# Editing a nanobody against the tail terminator

The target is the tail terminator: MKPPDLHTLVAHHLAELLGVPVVSTRPEGETAPSKFVRIISTGGAGRYGRVFQGIQLTISSYAGSAATARDLAMQVDEAMNGLPVSPLPVSKVTGNTPSDDPDPQTDQARYSATYQLTTLIS

The starting nanobody, numbered sequentially: QVQLQESGGGLVQAGGSLRLSCAASGQTSSIKDMGWFRQAPGKEREFVALISWDIGTTYYADSVQGRFTISRDNAETTVYLQMNSLKPEDTAVYYCAASDAYLGRDGSWINYWGQGTQVTVSS

In silico complex, binder last:
């Protein structure tokens, strides 16, 4: 039995909980949402011992204004810190406070944070 | 460039069953979620069911919970909607939908739509 991909589980969890699209690639085009979360795997400790895996996710919250992006980022932060008591197989989460991080290519308002997650490998 | 083709719609008596199929073709590797929406005459298109392609997690609208089952074919980019205990209020055009984003139960951003298949439930 293979463990589930934690990136995918977290992405789906955030989409369900927050009701916004969660993407790896920034949406483009006329119908692209103005409010969404981007999630990227940016490394992590990898396997730790024989039973733990560490993964790092960088999460950016986009919205139509800096204030709205911050509000979304705070909801993401609450959801991420709630993962250990959620149904997902995450035992520990640490991360930094979301910070103002406008997208330099599009000028879209954006707040970002990086989270380290630990899961139990069966 | 993803194309979605529905099949399986039709006329059925109340209490009956239908199974809808949706085949995806083209650049399907980008798809994260697939699902079904429906639109009854004079109403807005509404969410019916969604499945996460990578992990198989399913979501349903409250109105169909327990009666409809969404599933996927592991070997093909095809989703199915098994509709049981059909009611006249299930009458609608059913649309296959796919997204390059992970979506909650609301399906807030759909990149690709099928052309729709009519489901008519008579009493």
């Amino acid at each position: 039995m293979k463990p589930p991909d934690l990136h995918t589980l977290v992405a789906h969890h955030l989409a369900e909980l927050l009701g916004v699209p969660v993407v790896s690639t920034r949406p483009e085009g006329e119908t692209a949402p103005s409010k969404f979360v981007r999630i990227i795997s940016t490394g992590g400790a990898g396997r730790y011992g024989r039973v733990f895996q560490g993964i790092q996710l960088t999460i950016s919250s986009y919205a139509g204004s800096a204030a709205t992006a911050r509000d979304l980022a705070m909801q993401v932060d609450e959801a991420m810190n709630g993962l250990p008591v959620s149904p997902l197989p995450v035992s520990k989460v640490t991360g930094n406070t979301p910070s103002d991080d406008p997208d330099p290519q599009t000028d879209q308002a954006r707040y970002s944070a990086t989270y380290q997650l630990t899961t139990l490998i069966s | 460039q993803v194309q979605l083709q529905e099949s399986g719609g039709g006329l059925v008596q109340a209490g009956g069953s239908l199974r809808l199929s949706c085949a995806a073709s083209g650049q399907t590797s980008s798809i994260k979620d697939m699902g079904w929406f429906r639109q009854a005459p004079g109403k807005e298109r509404e969410f019916v069911a969604l499945i996460s392609w990578d992990i198989g997690t399913t979501y349903y609208a409250d109105s169909v919970q327990g009666r409809f089952t969404i599933s996927r074919d592991n070997a093909e980019t095809t989703v199915y909607l098994q509709m049981n205990s059909l009611k006249p209020e299930d009458t609608a055009v059913y649309y296959c939908a796919a997204s390059d984003a992970y979506l909650g139960r609301d399906g807030s951003w759909i990149n690709y739509w099928g052309q729709g298949t009519q489901v008519t439930v008579s009493s």

All structures and outcomes here are computed predictions, not measurements.

## The CDR loops and their target neighbours

Q: What comes of changing the nanobody's alanine 101 to valine and serine 108 to threonine?

A: Predicted binding weakens greatly, so the starting design remains the template. Ala101 rests against target Pro21, while Ser108 grazes target Gly19 and Pro21. Branched side chains may crowd this spot, but the design has no reliable pose to show it.

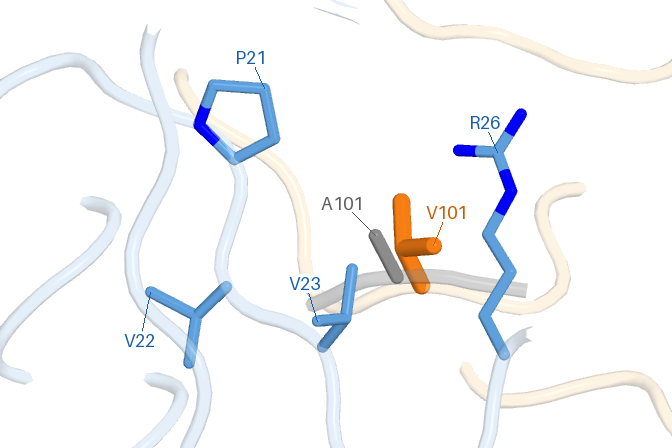
Alanine 101 to valine, with the old side chain gray, the new one orange, and target Pro21, Val22 and Val23 blue. Here and below, any dashes link polar atoms that lie close in one sampled model; only those that persist from model to model count as bonds in the text.

Q: What about aspartate 54 to glutamate with tryptophan 109 to tyrosine?

A: This design is predicted to strengthen binding and becomes the template. Asp54 hardly reaches target Thr8, whereas the longer Glu54 hydrogen-bonds to it. Tyr109 keeps tryptophan's contacts with target Pro21, Pro27 and Pro33, whose rings suit an aromatic partner. Binder Arg105 gains hydrogen bonds to the target backbone at Glu16 and Leu17, and binder Tyr102 meets target His12. Either edit could be responsible.

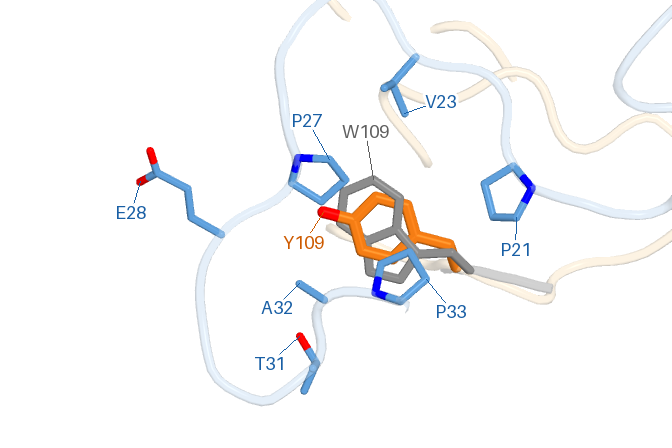
Tryptophan 109 to tyrosine, beside target Pro21, Pro27 and Pro33.

Q: How do serine 52 to aspartate and glycine 104 to glutamate fare?

A: They weaken predicted binding sharply, and the template stays. Both original residues skim target His12, and Gly104 also borders target Ala15 and Glu16. Added bulk or repulsion from Glu16 could be the cause, though no dependable pose emerges.

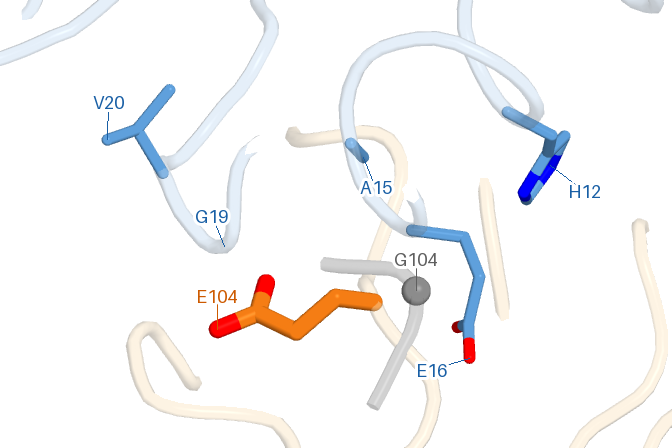
Glycine 104 to glutamate, near target His12, Ala15 and Glu16.

Q: What follows from serine 29 to phenylalanine and aspartate 106 to asparagine?

A: Modelled binding strengthens, and both edits enter the template. Unlike Asp106, Asn106 hydrogen-bonds to the backbone of target Gly19, plausibly because its amide can donate a hydrogen. Position 29 has no lasting target contact before or after. Target His12 gains a hydrogen bond from binder Asp33 and loses that from binder Tyr59, while binder Glu54 comes near the like-charged target Asp5. The edits' contributions cannot be separated.

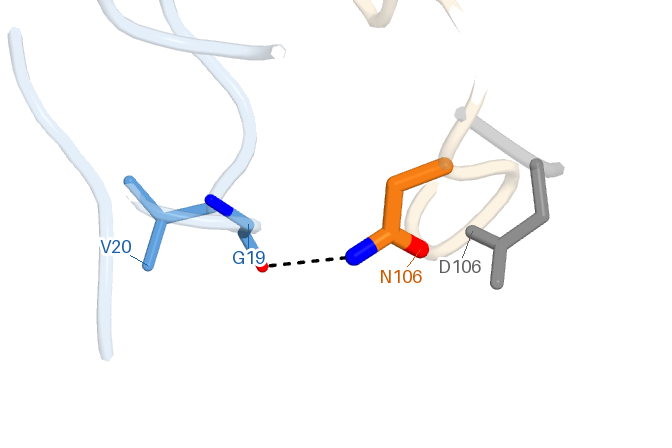
Aspartate 106 to asparagine, beside target Gly19 and Val20.

Q: And lysine 32 to serine with tyrosine 109 to leucine?

A: Binding is expected to weaken greatly, so neither is kept. Lys32 only brushes target Ser24, whereas Tyr109 covers target Pro21, Pro27 and Pro33. Losing that ring is a plausible cause, but the design cannot be placed reliably on the target.

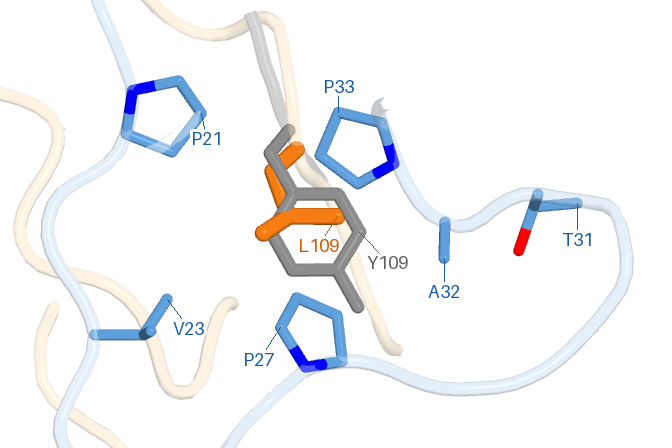
Tyrosine 109 to leucine, with target Pro21, Pro27 and Pro33.

Q: What do serine 52 to glutamine and glycine 104 to leucine do?

A: They are predicted to weaken binding severely and are dropped. Ser52 lightly touches target Thr8 and His12, and Gly104 target His12 and Glu16. The new pose is uncertain, but as both replacements are neutral, size may matter apart from charge.

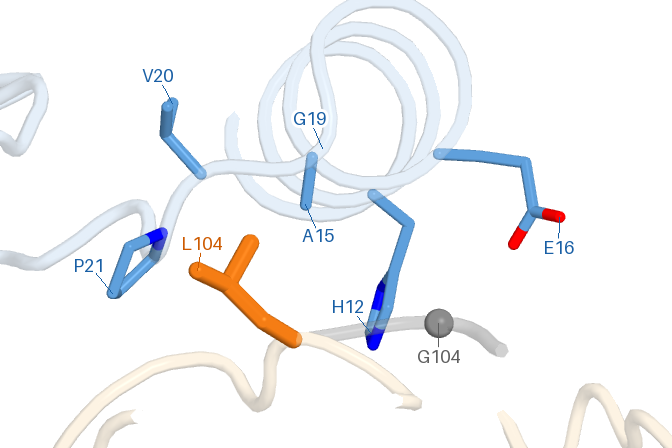
Glycine 104 to leucine, overlaid on the template's pose near target His12, Ala15 and Glu16.

## Around target Pro21, His12 and Thr8

Q: What happens with leucine 103 to tryptophan and serine 108 to methionine?

A: Computed binding weakens greatly, leaving the template unchanged. Leu103 sits against target Pro21, but the larger Trp103 only grazes it and target Ala15, suggesting a poorer fit. Met108 loses serine's light contacts, and binder Asp33 lets go of target His12.

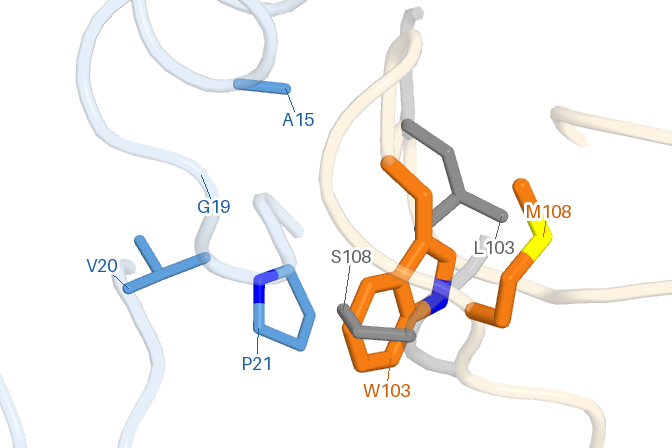
Leucine 103 to tryptophan and serine 108 to methionine, near target Ala15, Gly19 and Pro21.

Q: How does the template respond to aspartate 33 to glutamate and tyrosine 59 to alanine?

A: Predicted binding weakens, and the edits are set aside. Glu33 loses aspartate's hydrogen bond to target His12 and lies near target Glu16, which may repel it. Ala59 gives up tyrosine's contact with that histidine. The pose also shifts, and binder Tyr102 loses its packing against target Thr8 and Val22.

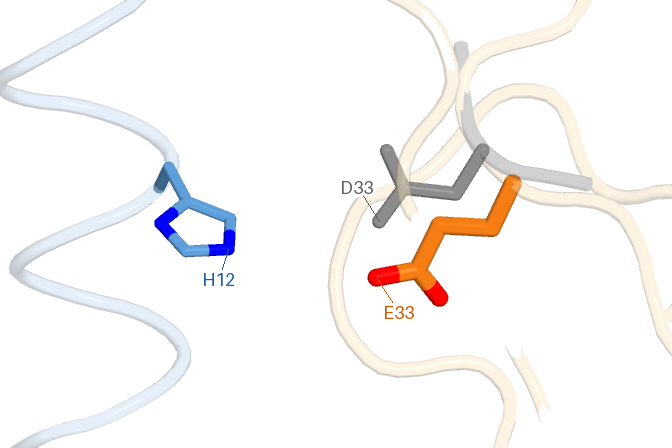
Aspartate 33 to glutamate, beside target His12.

Q: What of tyrosine 102 to threonine with tyrosine 109 to methionine?

A: The pair weakens modelled binding sharply and is discarded. Tyr102 spans target His7, Thr8, Ala11, His12 and Val22. Thr102 retains only the His12 contact and the backbone hydrogen bond with Val22. Met109 still reaches the target prolines and adds Val23, so lost coverage at 102 may matter, though both rings go together.

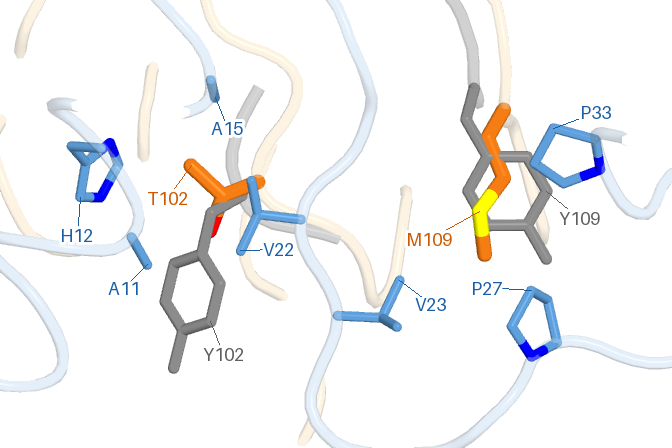
Tyrosine 102 to threonine and tyrosine 109 to methionine, with target His12, Val22, Pro27 and Pro33.

Q: Where do aspartate 33 to alanine and asparagine 106 to aspartate lead?

A: They strengthen predicted binding, giving a new template. Position 33 loses its hydrogen bond to target His12, and position 106 its bond to target Gly19. In exchange, binder Tyr59 hydrogen-bonds to target His12 and Glu16, binder Ile55 leans on that histidine, and binder Glu54 no longer sits near target Asp5. This arrangement along the helix may be worth more than the bonds surrendered.

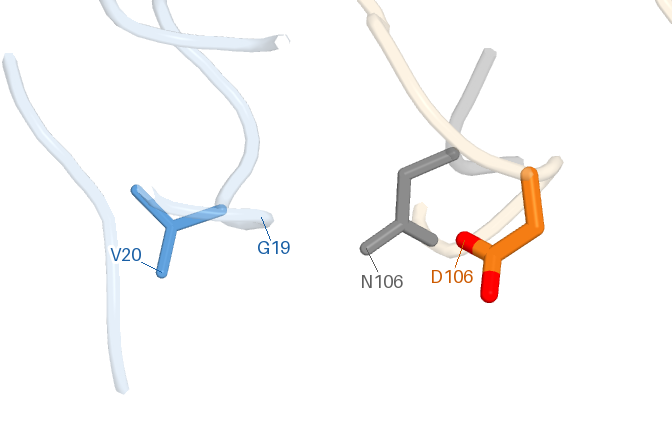
Asparagine 106 to aspartate, beside target Gly19 and Val20.

Q: What results from glutamate 54 to aspartate and glycine 104 to serine?

A: Binding is predicted to weaken, so the template stands. The shorter Asp54 touches target Thr8 but no longer hydrogen-bonds to it. Ser104 gains a hydrogen bond to the backbone of target Ala15, yet binder Arg105 loses its bond to target Leu17 and its contact with Gly19. The losses apparently outweigh the gain.

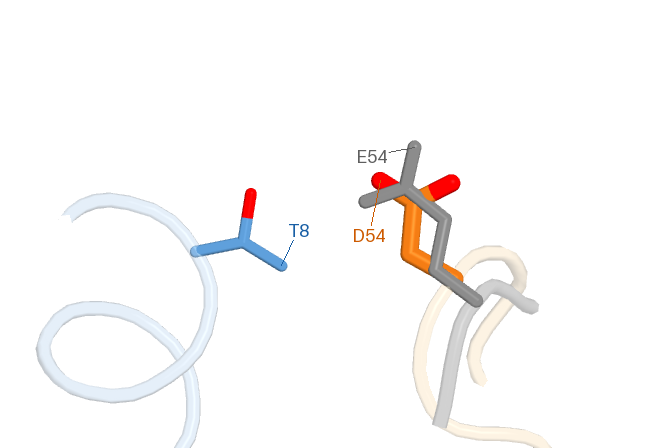
Glutamate 54 to aspartate, beside target Thr8.

## The target's proline-rich loop

Q: How does a design with serine 52 to lysine and tyrosine 109 to serine compare?

A: Its computed binding is far weaker, and it is not kept. A long, charged chain replaces the serine beside target His12, and the target prolines lose their aromatic partner. Either could hurt, but there is no trustworthy pose to consult.

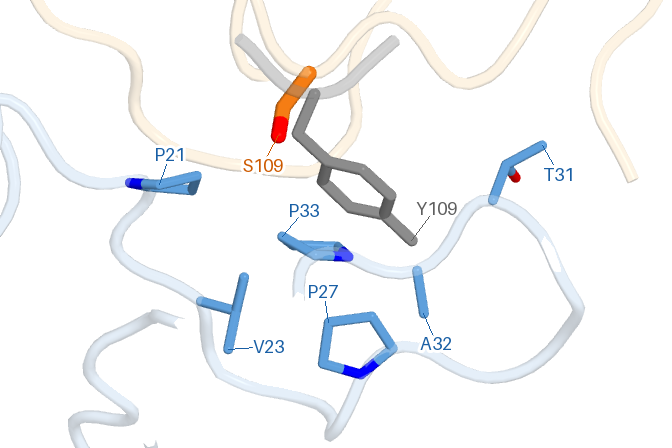
Tyrosine 109 to serine, near target Pro21, Pro27 and Pro33.

Q: What about alanine 101 to valine with tyrosine 109 to phenylalanine?

A: Predicted binding weakens greatly, and the template holds. Val101 meets target Pro21 and Val23 more fully than alanine does. Phe109 keeps target Pro21 and Pro33 but trades Pro27 for Thr31 and Ala32, while binder Arg105 loses contact with target Gly19. These modest changes do not explain so large a drop.

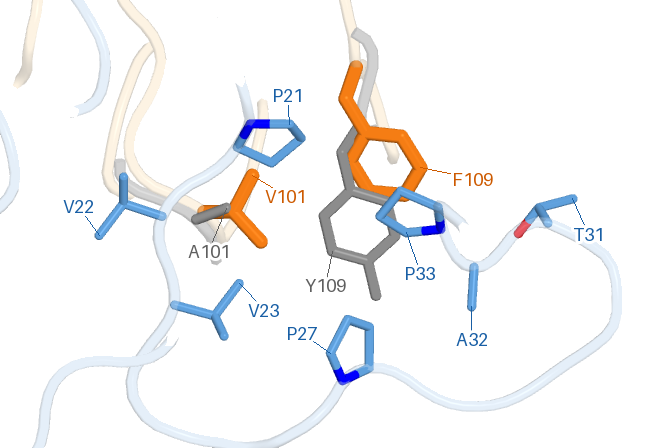
Tyrosine 109 to phenylalanine and alanine 101 to valine, with target Pro21, Val23, Pro27 and Pro33.

Q: What is the effect of serine 52 to tyrosine and tyrosine 109 to threonine?

A: They are expected to weaken binding severely, and neither carries forward. Tyr52 may crowd target His12, which serine only skims, and Thr109 may be too small to span the target prolines. The pose is too uncertain to tell.

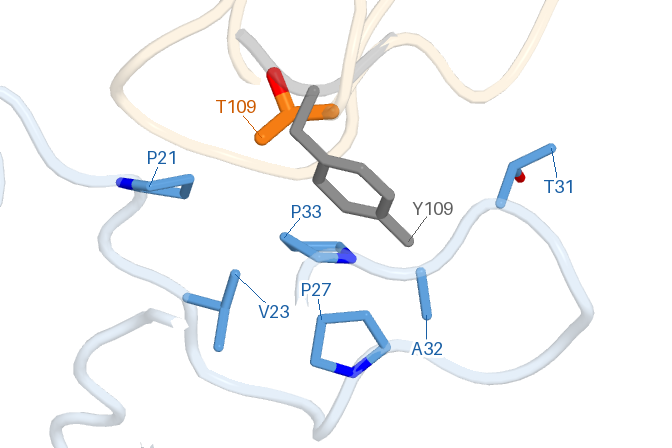
Tyrosine 109 to threonine, beside target Pro21, Pro27 and Pro33.

Q: How do serine 52 to asparagine and tyrosine 109 to leucine fare?

A: Modelled binding weakens greatly, so the template stays. Asn52 gains a hydrogen bond to target His12, and Leu109 keeps the proline contacts. However, binder Arg105 loses its hydrogen bonds to the target backbone at Glu16 and Leu17, along with its Gly19 contact, which may account for the decline.

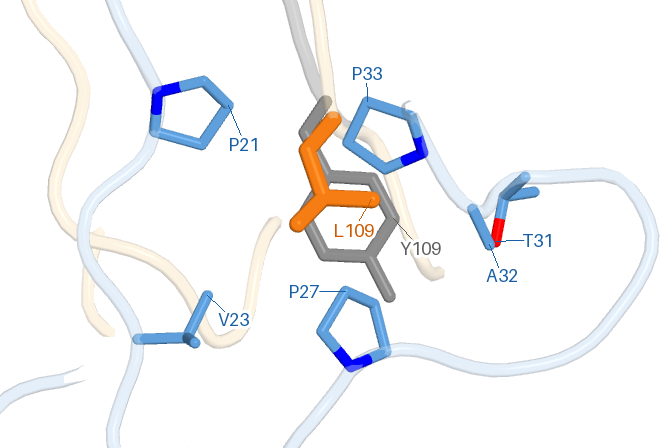
Tyrosine 109 to leucine, near target Pro21, Pro27 and Pro33.

## The whole interface

The best design carries serine 29 to phenylalanine, aspartate 33 to alanine, aspartate 54 to glutamate and tryptophan 109 to tyrosine. It is predicted to bind far more strongly than the start, with a confidently modelled interface.

Its sequence: QVQLQESGGGLVQAGGSLRLSCAASGQTFSIKAMGWFRQAPGKEREFVALISWEIGTTYYADSVQGRFTISRDNAETTVYLQMNSLKPEDTAVYYCAASDAYLGRDGSYINYWGQGTQVTVSS

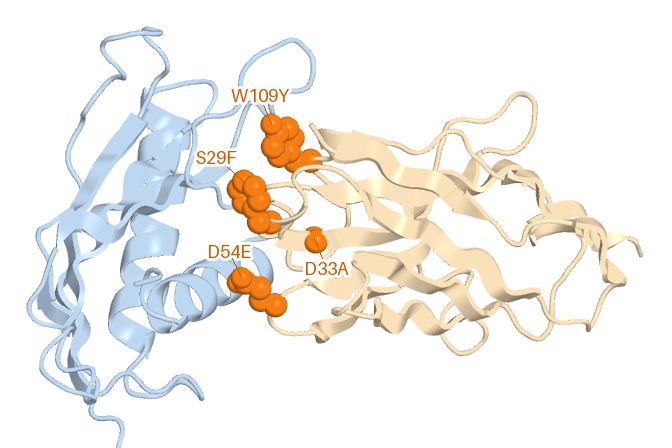
The final complex, with the target pale blue, the binder pale orange and side chains that differ from the start as orange spheres.

Along the target helix, the predictions favor a glutamate at binder position 54, long enough to hydrogen-bond to target Thr8, with hydrophobic Ile55 beside it and Tyr59 bonding to target His12 and Glu16. In CDR3, they favor a broad Tyr102 bridging the helix and target Val22, Leu103 against target Pro21, Arg105 reaching the target backbone, and Tyr109 across the prolines. Binder Phe29 and Ala33 make no lasting target contact, so any benefit from them is presumably indirect.

The predictions also favor keeping binder Ser52, Ala101, Gly104 and Ser108 small. Every design that enlarges them or replaces Tyr109 fares worse, although edits always come in pairs, so individual blame is uncertain. They also argue against placing acidic side chains close to target Glu16, or gaining a local hydrogen bond at the cost of binder Arg105's hold on the target backbone.